Student: A lone phenylalanine supplies the only aromatic ring at this site on UPF0147 protein MsAm2_02490, from Methanosarcinaceae archaeon Am2. The target reads: MATDEYNETIAQCVMELDMIANDTSVPRNIRRSVTEIISILQNDNQELFLRATSGLSILSDVSSDPNLPMHTGTLIWSILGKLETIPPEV

The starting minibinder reads: SRDYEEAVDKAVKMLIEVAENEKEAEYIKKVVKKFRKLLEEVVESGDDEDLEEAMKKVKKIIEEYADDDIPKRLRFVVYRAFRHILERVLD

Structure prediction before any mutation:
Amino acid sequence: MATDEYNETIAQCVMELDMIANDTSVPRNIRRSVTEIISILQNDNQELFLRATSGLSILSDVSSDPNLPMHTGTLIWSILGKLETIPPEV
Amino acid sequence: SRDYEEAVDKAVKMLIEVAENEKEAEYIKKVVKKFRKLLEEVVESGDDEDLEEAMKKVKKIIEEYADDDIPKRLRFVVYRAFRHILERVLD
């Protein structure tokens, strides 16, 4: 089912973000932002598209942070790509 | 080809629900009207349009009616919704 595929995409993004949130080489402000994104993505009161859109907005700001480590930046760009695939609910 | 009219109708319903005031709702109605015309042009052009070119036109539509009262969050939601619809049409 297409909806199950998108739920799996969200779950994968949450797992990857959780790795960033627990990576002590990542600055605290970035880890806090990532934790906020996780909370947004897991908000069952919103459609997947709206969750992804809100998460993308914050994560895009994180991707521009000058203190972002290179290895984390690569992972964040991958997560951005996955969230972008989530369409309006049909 | 695809039933993009159903996708547009569902997206419009969602966009109206995220509007926080009447000015945002009117903005959504205006940009959707322009977007429907763009979709008609894209469908009539067939395979000659690509997503990047269509999205330049979407950005123009989004900014045409944007004033100080239309926040970035709303423009971004509209942008993403229109992109996904175009992806279905242009696949």
């Amino acid at each position: 089912m297409a909806t199950d595929e998108y739920n799996e995409t969200i779950a994968q993004c949450v797992m990857e973000l959780d790795m960033i949130a627990n990576d002590t080489s990542v600055p605290r402000n970035i880890r806090r932002s990532v934790t906020e994104i996780i909370s947004i993505l897991q908000n069952d009161n919103q459609e997947l598209f709206l969750r992804a859109t809100s998460g993308l907005s914050i994560l895009s700001d994180v991707s521009s942070d000058p203190n972002l480590p290179m290895h984390t930046g690569t992972l964040i760009w991958s997560i951005l790509g996955k969230l972008e695939t989530i369409p309006p609910e049909v | 080809s695809r039933d993009y009219e159903e996708a547009v109708d569902k997206a419009v319903k969602m966009l109206i629900e995220v509007a926080e005031n009447e000015k945002e709702a009117e903005y959504i109605k205006k940009v959707v009207k322009k977007f429907r015309k763009l979709l008609e042009e894209v469908v009539e052009s067939g395979d000659d349009e690509d997503l990047e070119e269509a999205m330049k036109k979407v950005k123009k539509i989004i900014e045409e009616y944007a004033d100080d009262d239309i926040p970035k969050r709303l423009r971004f939601v509209v942008y993403r919704a229109f992109r996904h619809i175009l992806e279905r049409v242009l696949d």

Tutor: That ring is the target's Phe49, on a helix with Leu50, Thr53, Leu56 and Ser57. The site also includes Glu84 and the loop from Ile86 to Val90. All structures and binding effects here are computed and may be mistaken. Each variant makes swaps in the binder and is compared with the reference, the best design so far.

Student: What about p.Phe76Leu/p.His84Phe, in helix 4? Phe76 rests on the target's Thr53, Leu56 and Ser57, while His84 hydrogen-bonds to the backbone of Glu84 and Ile86 and touches Thr85, Pro87 and Pro88.

Tutor: Predicted affinity is much higher, making this the reference. Leu76 keeps the same partners. Phe84 gives up the hydrogen bonds but adds packing against the target's Phe49 and Ile86. A nonpolar ring plausibly suits that greasy patch, though either swap could contribute.

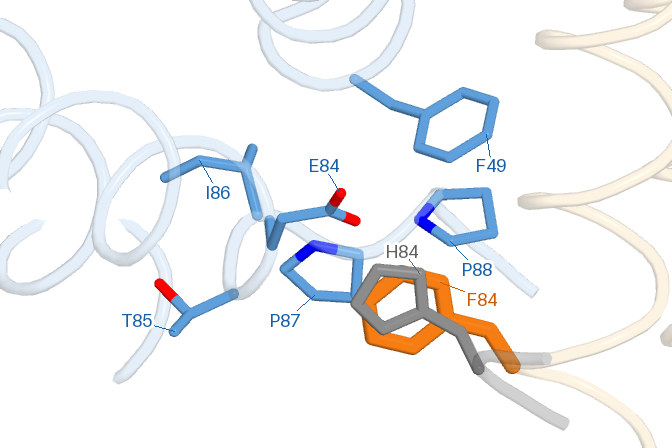
The binder's p.His84Phe near target Phe49 and Glu84 through Pro88, with the old side chain gray, the new orange and target residues blue. Each close-up shows one of several predicted models, with close polar atoms joined by dashes; some don't hold up in repeat predictions, and the text doesn't count them.

Student: And p.Ala11Leu/p.Lys29Arg? Ala11, in helix 1, grazes the target's Val90; Lys29, in helix 2, has no lasting partner.

Tutor: The ranking is essentially unchanged, so the reference stays. Leu11 reaches the target's Pro88 and Val90, but binder Met14 loses Pro88, perhaps trading one contact for another. Arg29 stays off the interface.

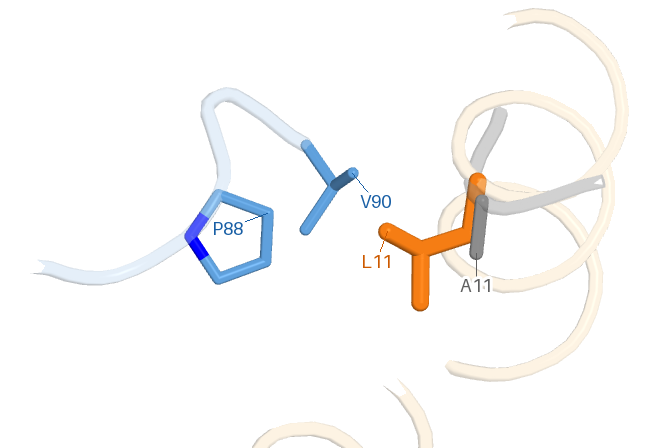
p.Ala11Leu beside target Pro88 and Val90.

Student: How about p.Ala11Gln/p.Ala81Gln? Ala81, in helix 4, sits against the target's Phe49.

Tutor: The calculation disfavors it. Gln11 finds no steady partner. Gln81 touches Phe49 and Pro88, but binder Arg80 loses its salt bridge to target Glu84, and helix 1 sheds some packing. A larger polar group may crowd this nonpolar spot.

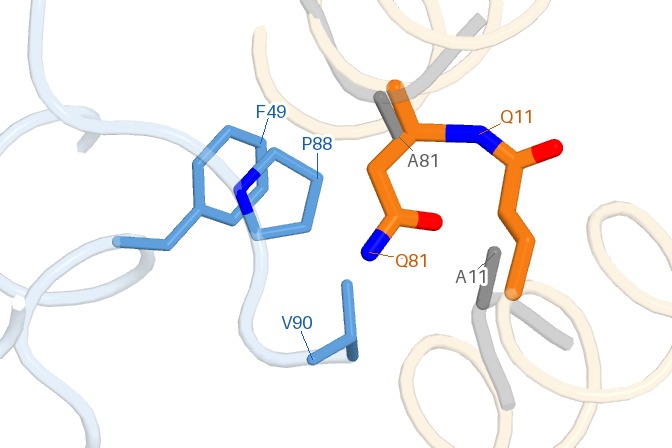
p.Ala11Gln/p.Ala81Gln with target Phe49, Pro88 and Val90.

Student: What of p.Met14Val/p.Phe84Met? Met14 contacts the target's Glu47, Phe49, Leu50 and Pro88; Phe84 covers Phe49 and Thr85 through Pro88.

Tutor: It ranks far lower, with no reliable binding arrangement to inspect. Shortening one side chain and removing the other's ring may leave too little nonpolar cover around Phe49.

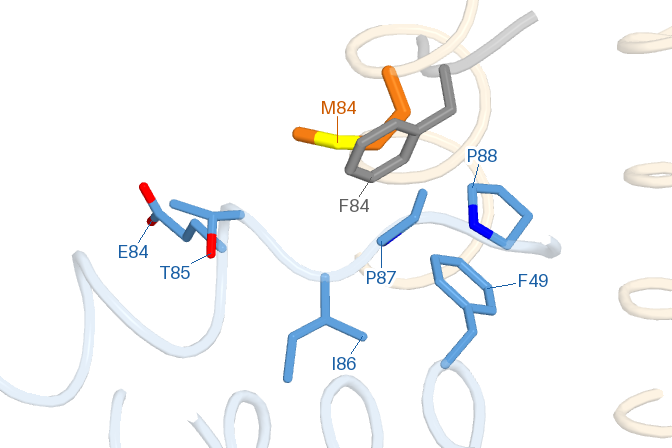
p.Phe84Met with target Phe49 and Glu84 through Pro88.

Student: Take p.Ala11Leu/p.Arg73Val/p.Val77Met. In helix 4, Arg73 makes no steady contact, and Val77 touches the target's Thr53.

Tutor: The predicted effect is positive, and all three carry forward. Val73 settles against the target's Ser54 and Ser57, and Met77 spans Leu50 and Thr53. Leu11 has no steady contact here, so better packing between the helices is the likelier explanation.

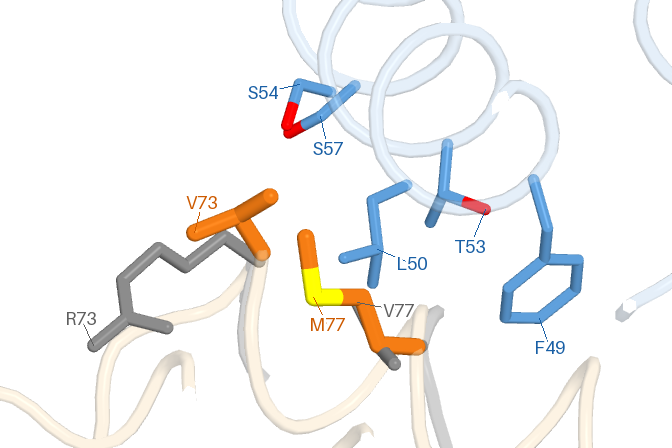
p.Arg73Val/p.Val77Met facing target Leu50, Thr53, Ser54 and Ser57.

Student: Then p.Lys10Arg/p.Arg80Tyr? Lys10 leans on the target's Val90. Arg80 lies across Phe49, Thr53 and Leu56, hydrogen-bonds to Thr53 and the backbone of Glu84 and Ile86, and forms that salt bridge.

Tutor: Predicted affinity is lower. Arg10 still meets Val90. Tyr80 keeps the packing and hydrogen-bonds to Glu84, but the salt bridge and backbone bonds vanish. One neutral hydroxyl probably cannot replace arginine's charge and multiple donors.

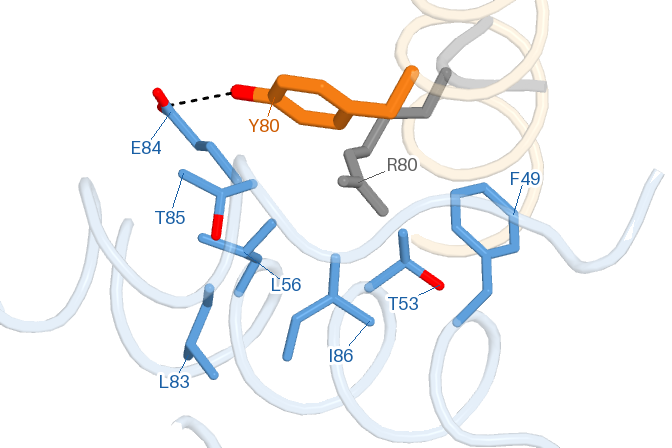
p.Arg80Tyr amid target Phe49, Thr53, Leu56, Glu84 and Ile86.

Student: And p.Leu76Tyr/p.Met77Asp/p.Arg80Glu? All three original residues touch the target's Thr53, with Leu76 also on Leu56 and Ser57, and Met77 on Leu50.

Tutor: This is predicted to destabilize the complex severely, and no dependable pose emerges. Glu80 would face the like-charged target Glu84, Asp77 would put charge against Leu50, and Tyr76 adds bulk. Any of these might be responsible.

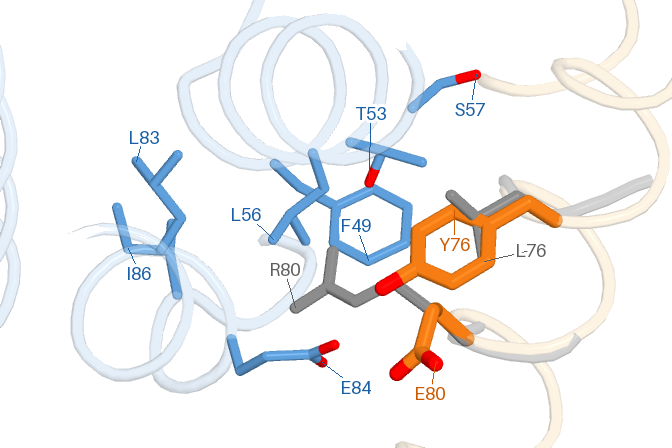
p.Leu76Tyr/p.Arg80Glu laid onto the reference pose, near target Thr53, Leu56, Ser57 and Glu84.

Student: What about p.Arg80Leu/p.Phe84Tyr? Arg80 has its polar network, and Phe84 now touches the target's Phe49, Ile86, Pro87 and Pro88.

Tutor: The calculation strongly disfavors it. Leu80 retains only Phe49, while Tyr84 leaves Phe49 and Ile86 for Pro87, Pro88 and Val90. Leucine cannot hydrogen-bond through its side chain, which probably explains part of the drop.

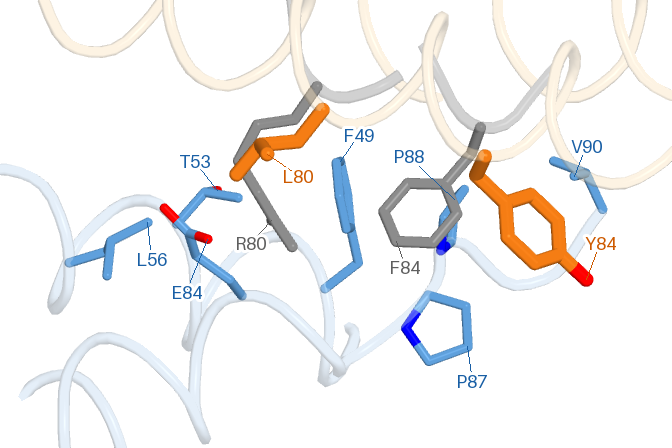
p.Arg80Leu/p.Phe84Tyr with target Phe49, Glu84, Pro87, Pro88 and Val90.

Student: How does p.Lys72Arg/p.Val73Ala fare? Lys72 forms a salt bridge with the target's Asp61, and Val73 rests on Ser54 and Ser57.

Tutor: It ranks lower. Arg72 preserves the bridge and adds a hydrogen bond to the Ser57 backbone, but Ala73 only brushes Thr53 and Ser57. Lost packing at binder position 73 seems the likelier cost.

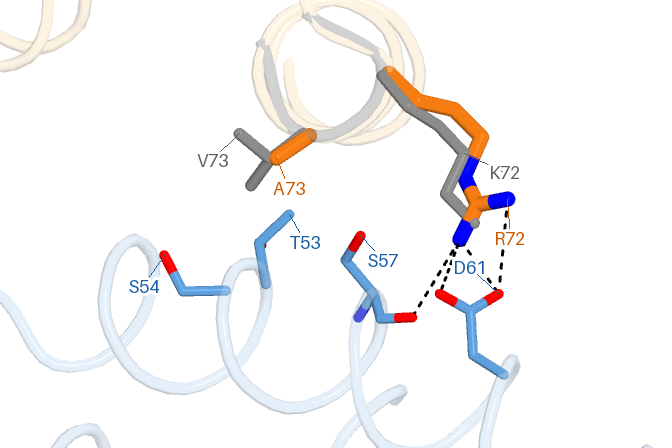
p.Lys72Arg/p.Val73Ala along target Thr53, Ser54, Ser57 and Asp61.

Student: And p.Leu76Ile/p.Arg80Phe? Both original residues press on the target's Thr53 and Leu56, and Leu76 on Ser57 too.

Tutor: The predicted effect is negative. Ile76 holds only Ser57. Phe80 packs against the target's Phe49, Thr53, Leu56 and Glu84 without any polar bonds, suggesting that filling the space is not enough.

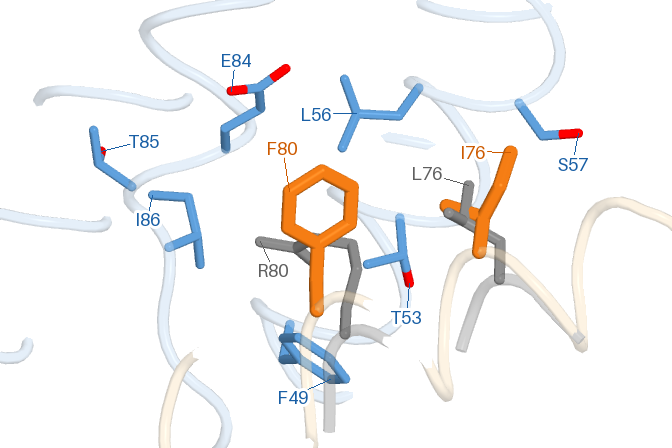
p.Leu76Ile/p.Arg80Phe near target Phe49, Thr53, Leu56, Ser57 and Glu84.

Student: Consider p.Ala7Lys/p.Val18Ala, in helix 1. Ala7 touches the target's Val90, and Val18 its Leu50.

Tutor: This is favored by the calculation and becomes the reference. Both positions keep their partners. Binder Leu11 gains Pro88 and Val90, while Phe84 exchanges Phe49 and Ile86 for Val90. The target's tail may nestle better, though neither swap is tested alone.

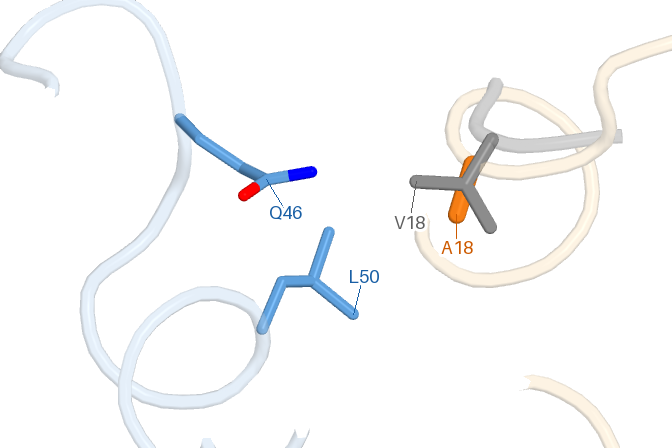
p.Val18Ala beside target Gln46 and Leu50.

Student: What about p.Val73Leu/p.Arg80Ile? Val73 still meets the target's Ser54 and Ser57, and Arg80 links Thr53 with Glu84 and Ile86.

Tutor: Predicted affinity is far lower, and the binder's placement becomes uncertain. Isoleucine cannot supply those polar links, and Leu73 might also fit poorly.

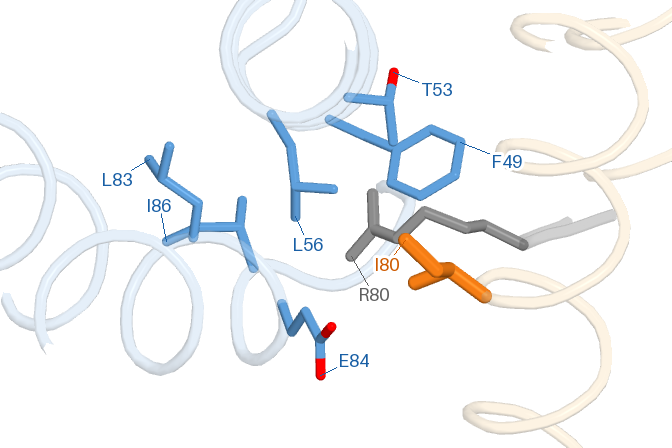
p.Arg80Ile among target Phe49, Thr53, Leu56, Glu84 and Ile86.

Student: And p.Arg80Gln/p.Arg83Gln? Both binder arginines form salt bridges with the target's Glu84.

Tutor: The predicted effect is strongly negative. Gln80 touches only Phe49, and Gln83 has no lasting partner. Polarity alone apparently cannot substitute for reach and positive charge.

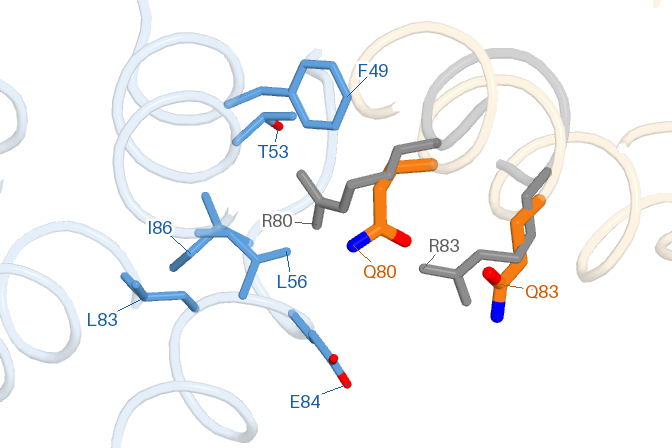
p.Arg80Gln/p.Arg83Gln near target Phe49, Thr53 and Glu84.

Student: Then p.Lys7Phe/p.Arg80His/p.Arg83Glu? Lys7 lies against the target's Val90, and the arginines pair with Glu84.

Tutor: It ranks much lower and yields no trustworthy pose. Histidine is shorter and mostly neutral, and Glu83 could repel target Glu84. The part played by Phe7 is unclear.

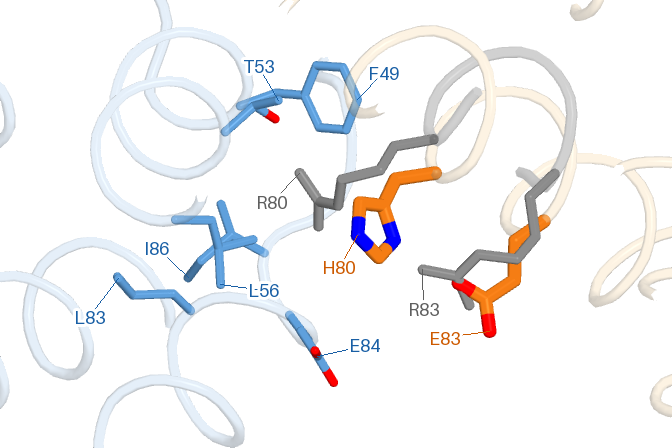
p.Arg80His/p.Arg83Glu near target Thr53, Glu84 and Ile86.

Student: How about p.Leu11Ile/p.Asp50Ser/p.Met77Ala? Leu11 covers the target's Pro88 and Val90, the binder's loop residue Asp50 has no steady contact, and Met77 spans target Leu50 and Thr53.

Tutor: Predicted affinity is about level, so the reference stands. Ile11 keeps both partners and Ser50 has none. Ala77 merely skims the target's helix, while binder Val73 picks up Thr53. Methionine's bulk therefore looks dispensable in this combination.

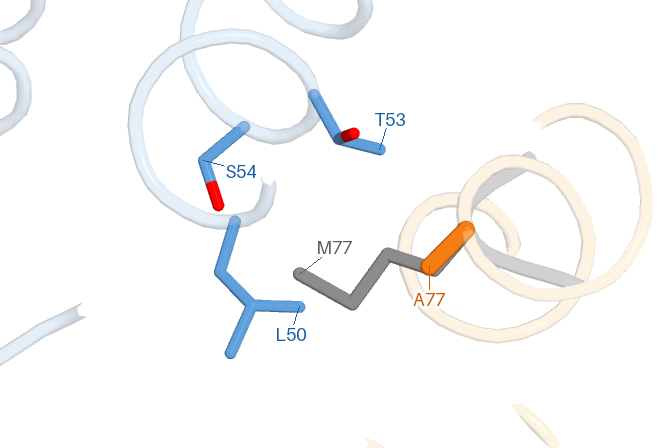
p.Met77Ala opposite target Leu50, Thr53 and Ser54.

Student: And p.Val12Glu/p.Met14Ile? Val12 has no steady target contact; Met14 touches the target's Glu47, Phe49, Leu50 and Pro88.

Tutor: The pair is predicted to stabilize the complex, and is kept. Glu12 stays out of contact, and Ile14 touches only Glu47 and Leu50. Binder Glu17 gains a hydrogen bond to the Glu47 backbone and packing against Leu50, so helix 1 may be seated better.

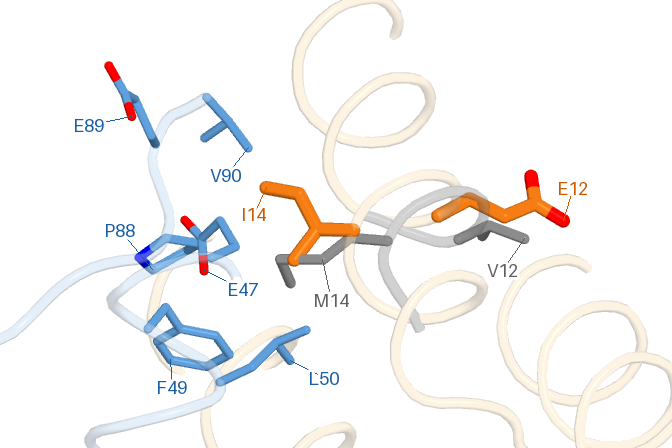
p.Val12Glu/p.Met14Ile with target Glu47, Phe49, Leu50 and Pro88 through Val90.

Student: Which design comes out on top?

Tutor: That last one, which ranks far above the start and has a confidently predicted interface. It carries p.Ala7Lys/p.Ala11Leu/p.Val12Glu/p.Met14Ile/p.Val18Ala/p.Arg73Val/p.Phe76Leu/p.Val77Met/p.His84Phe and reads: SRDYEEKVDKLEKILIEAAENEKEAEYIKKVVKKFRKLLEEVVESGDDEDLEEAMKKVKKIIEEYADDDIPKVLRLMVYRAFRFILERVLD

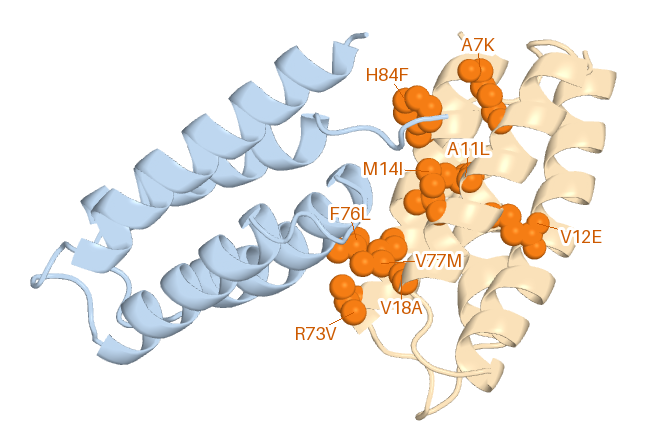
The final complex, with the target pale blue, the binder pale orange and side chains that differ from the start as orange spheres.

Student: So what does this target want from a binder?

Tutor: The predictions favor arginine at binder position 80, lying across the target's Phe49, Thr53 and Leu56 while bonding to Thr53, Glu84 and the Ile86 backbone. Every variant replacing it ranks lower, although each includes other swaps.

Around it they favor nonpolar packing: Phe84 on the target's prolines, Val73 and Leu76 along its helix, and a small Ala81 against Phe49. In helix 1, Ile14, Glu17 and Ala18 gather around target Leu50, while Lys7, Lys10 and Leu11 meet Val90. Binder positions 11 and 77 appear more forgiving.

The calculations argue against acidic residues facing target Glu84, polar bulk beside Phe49, and trading the arginine's bonds for packing alone.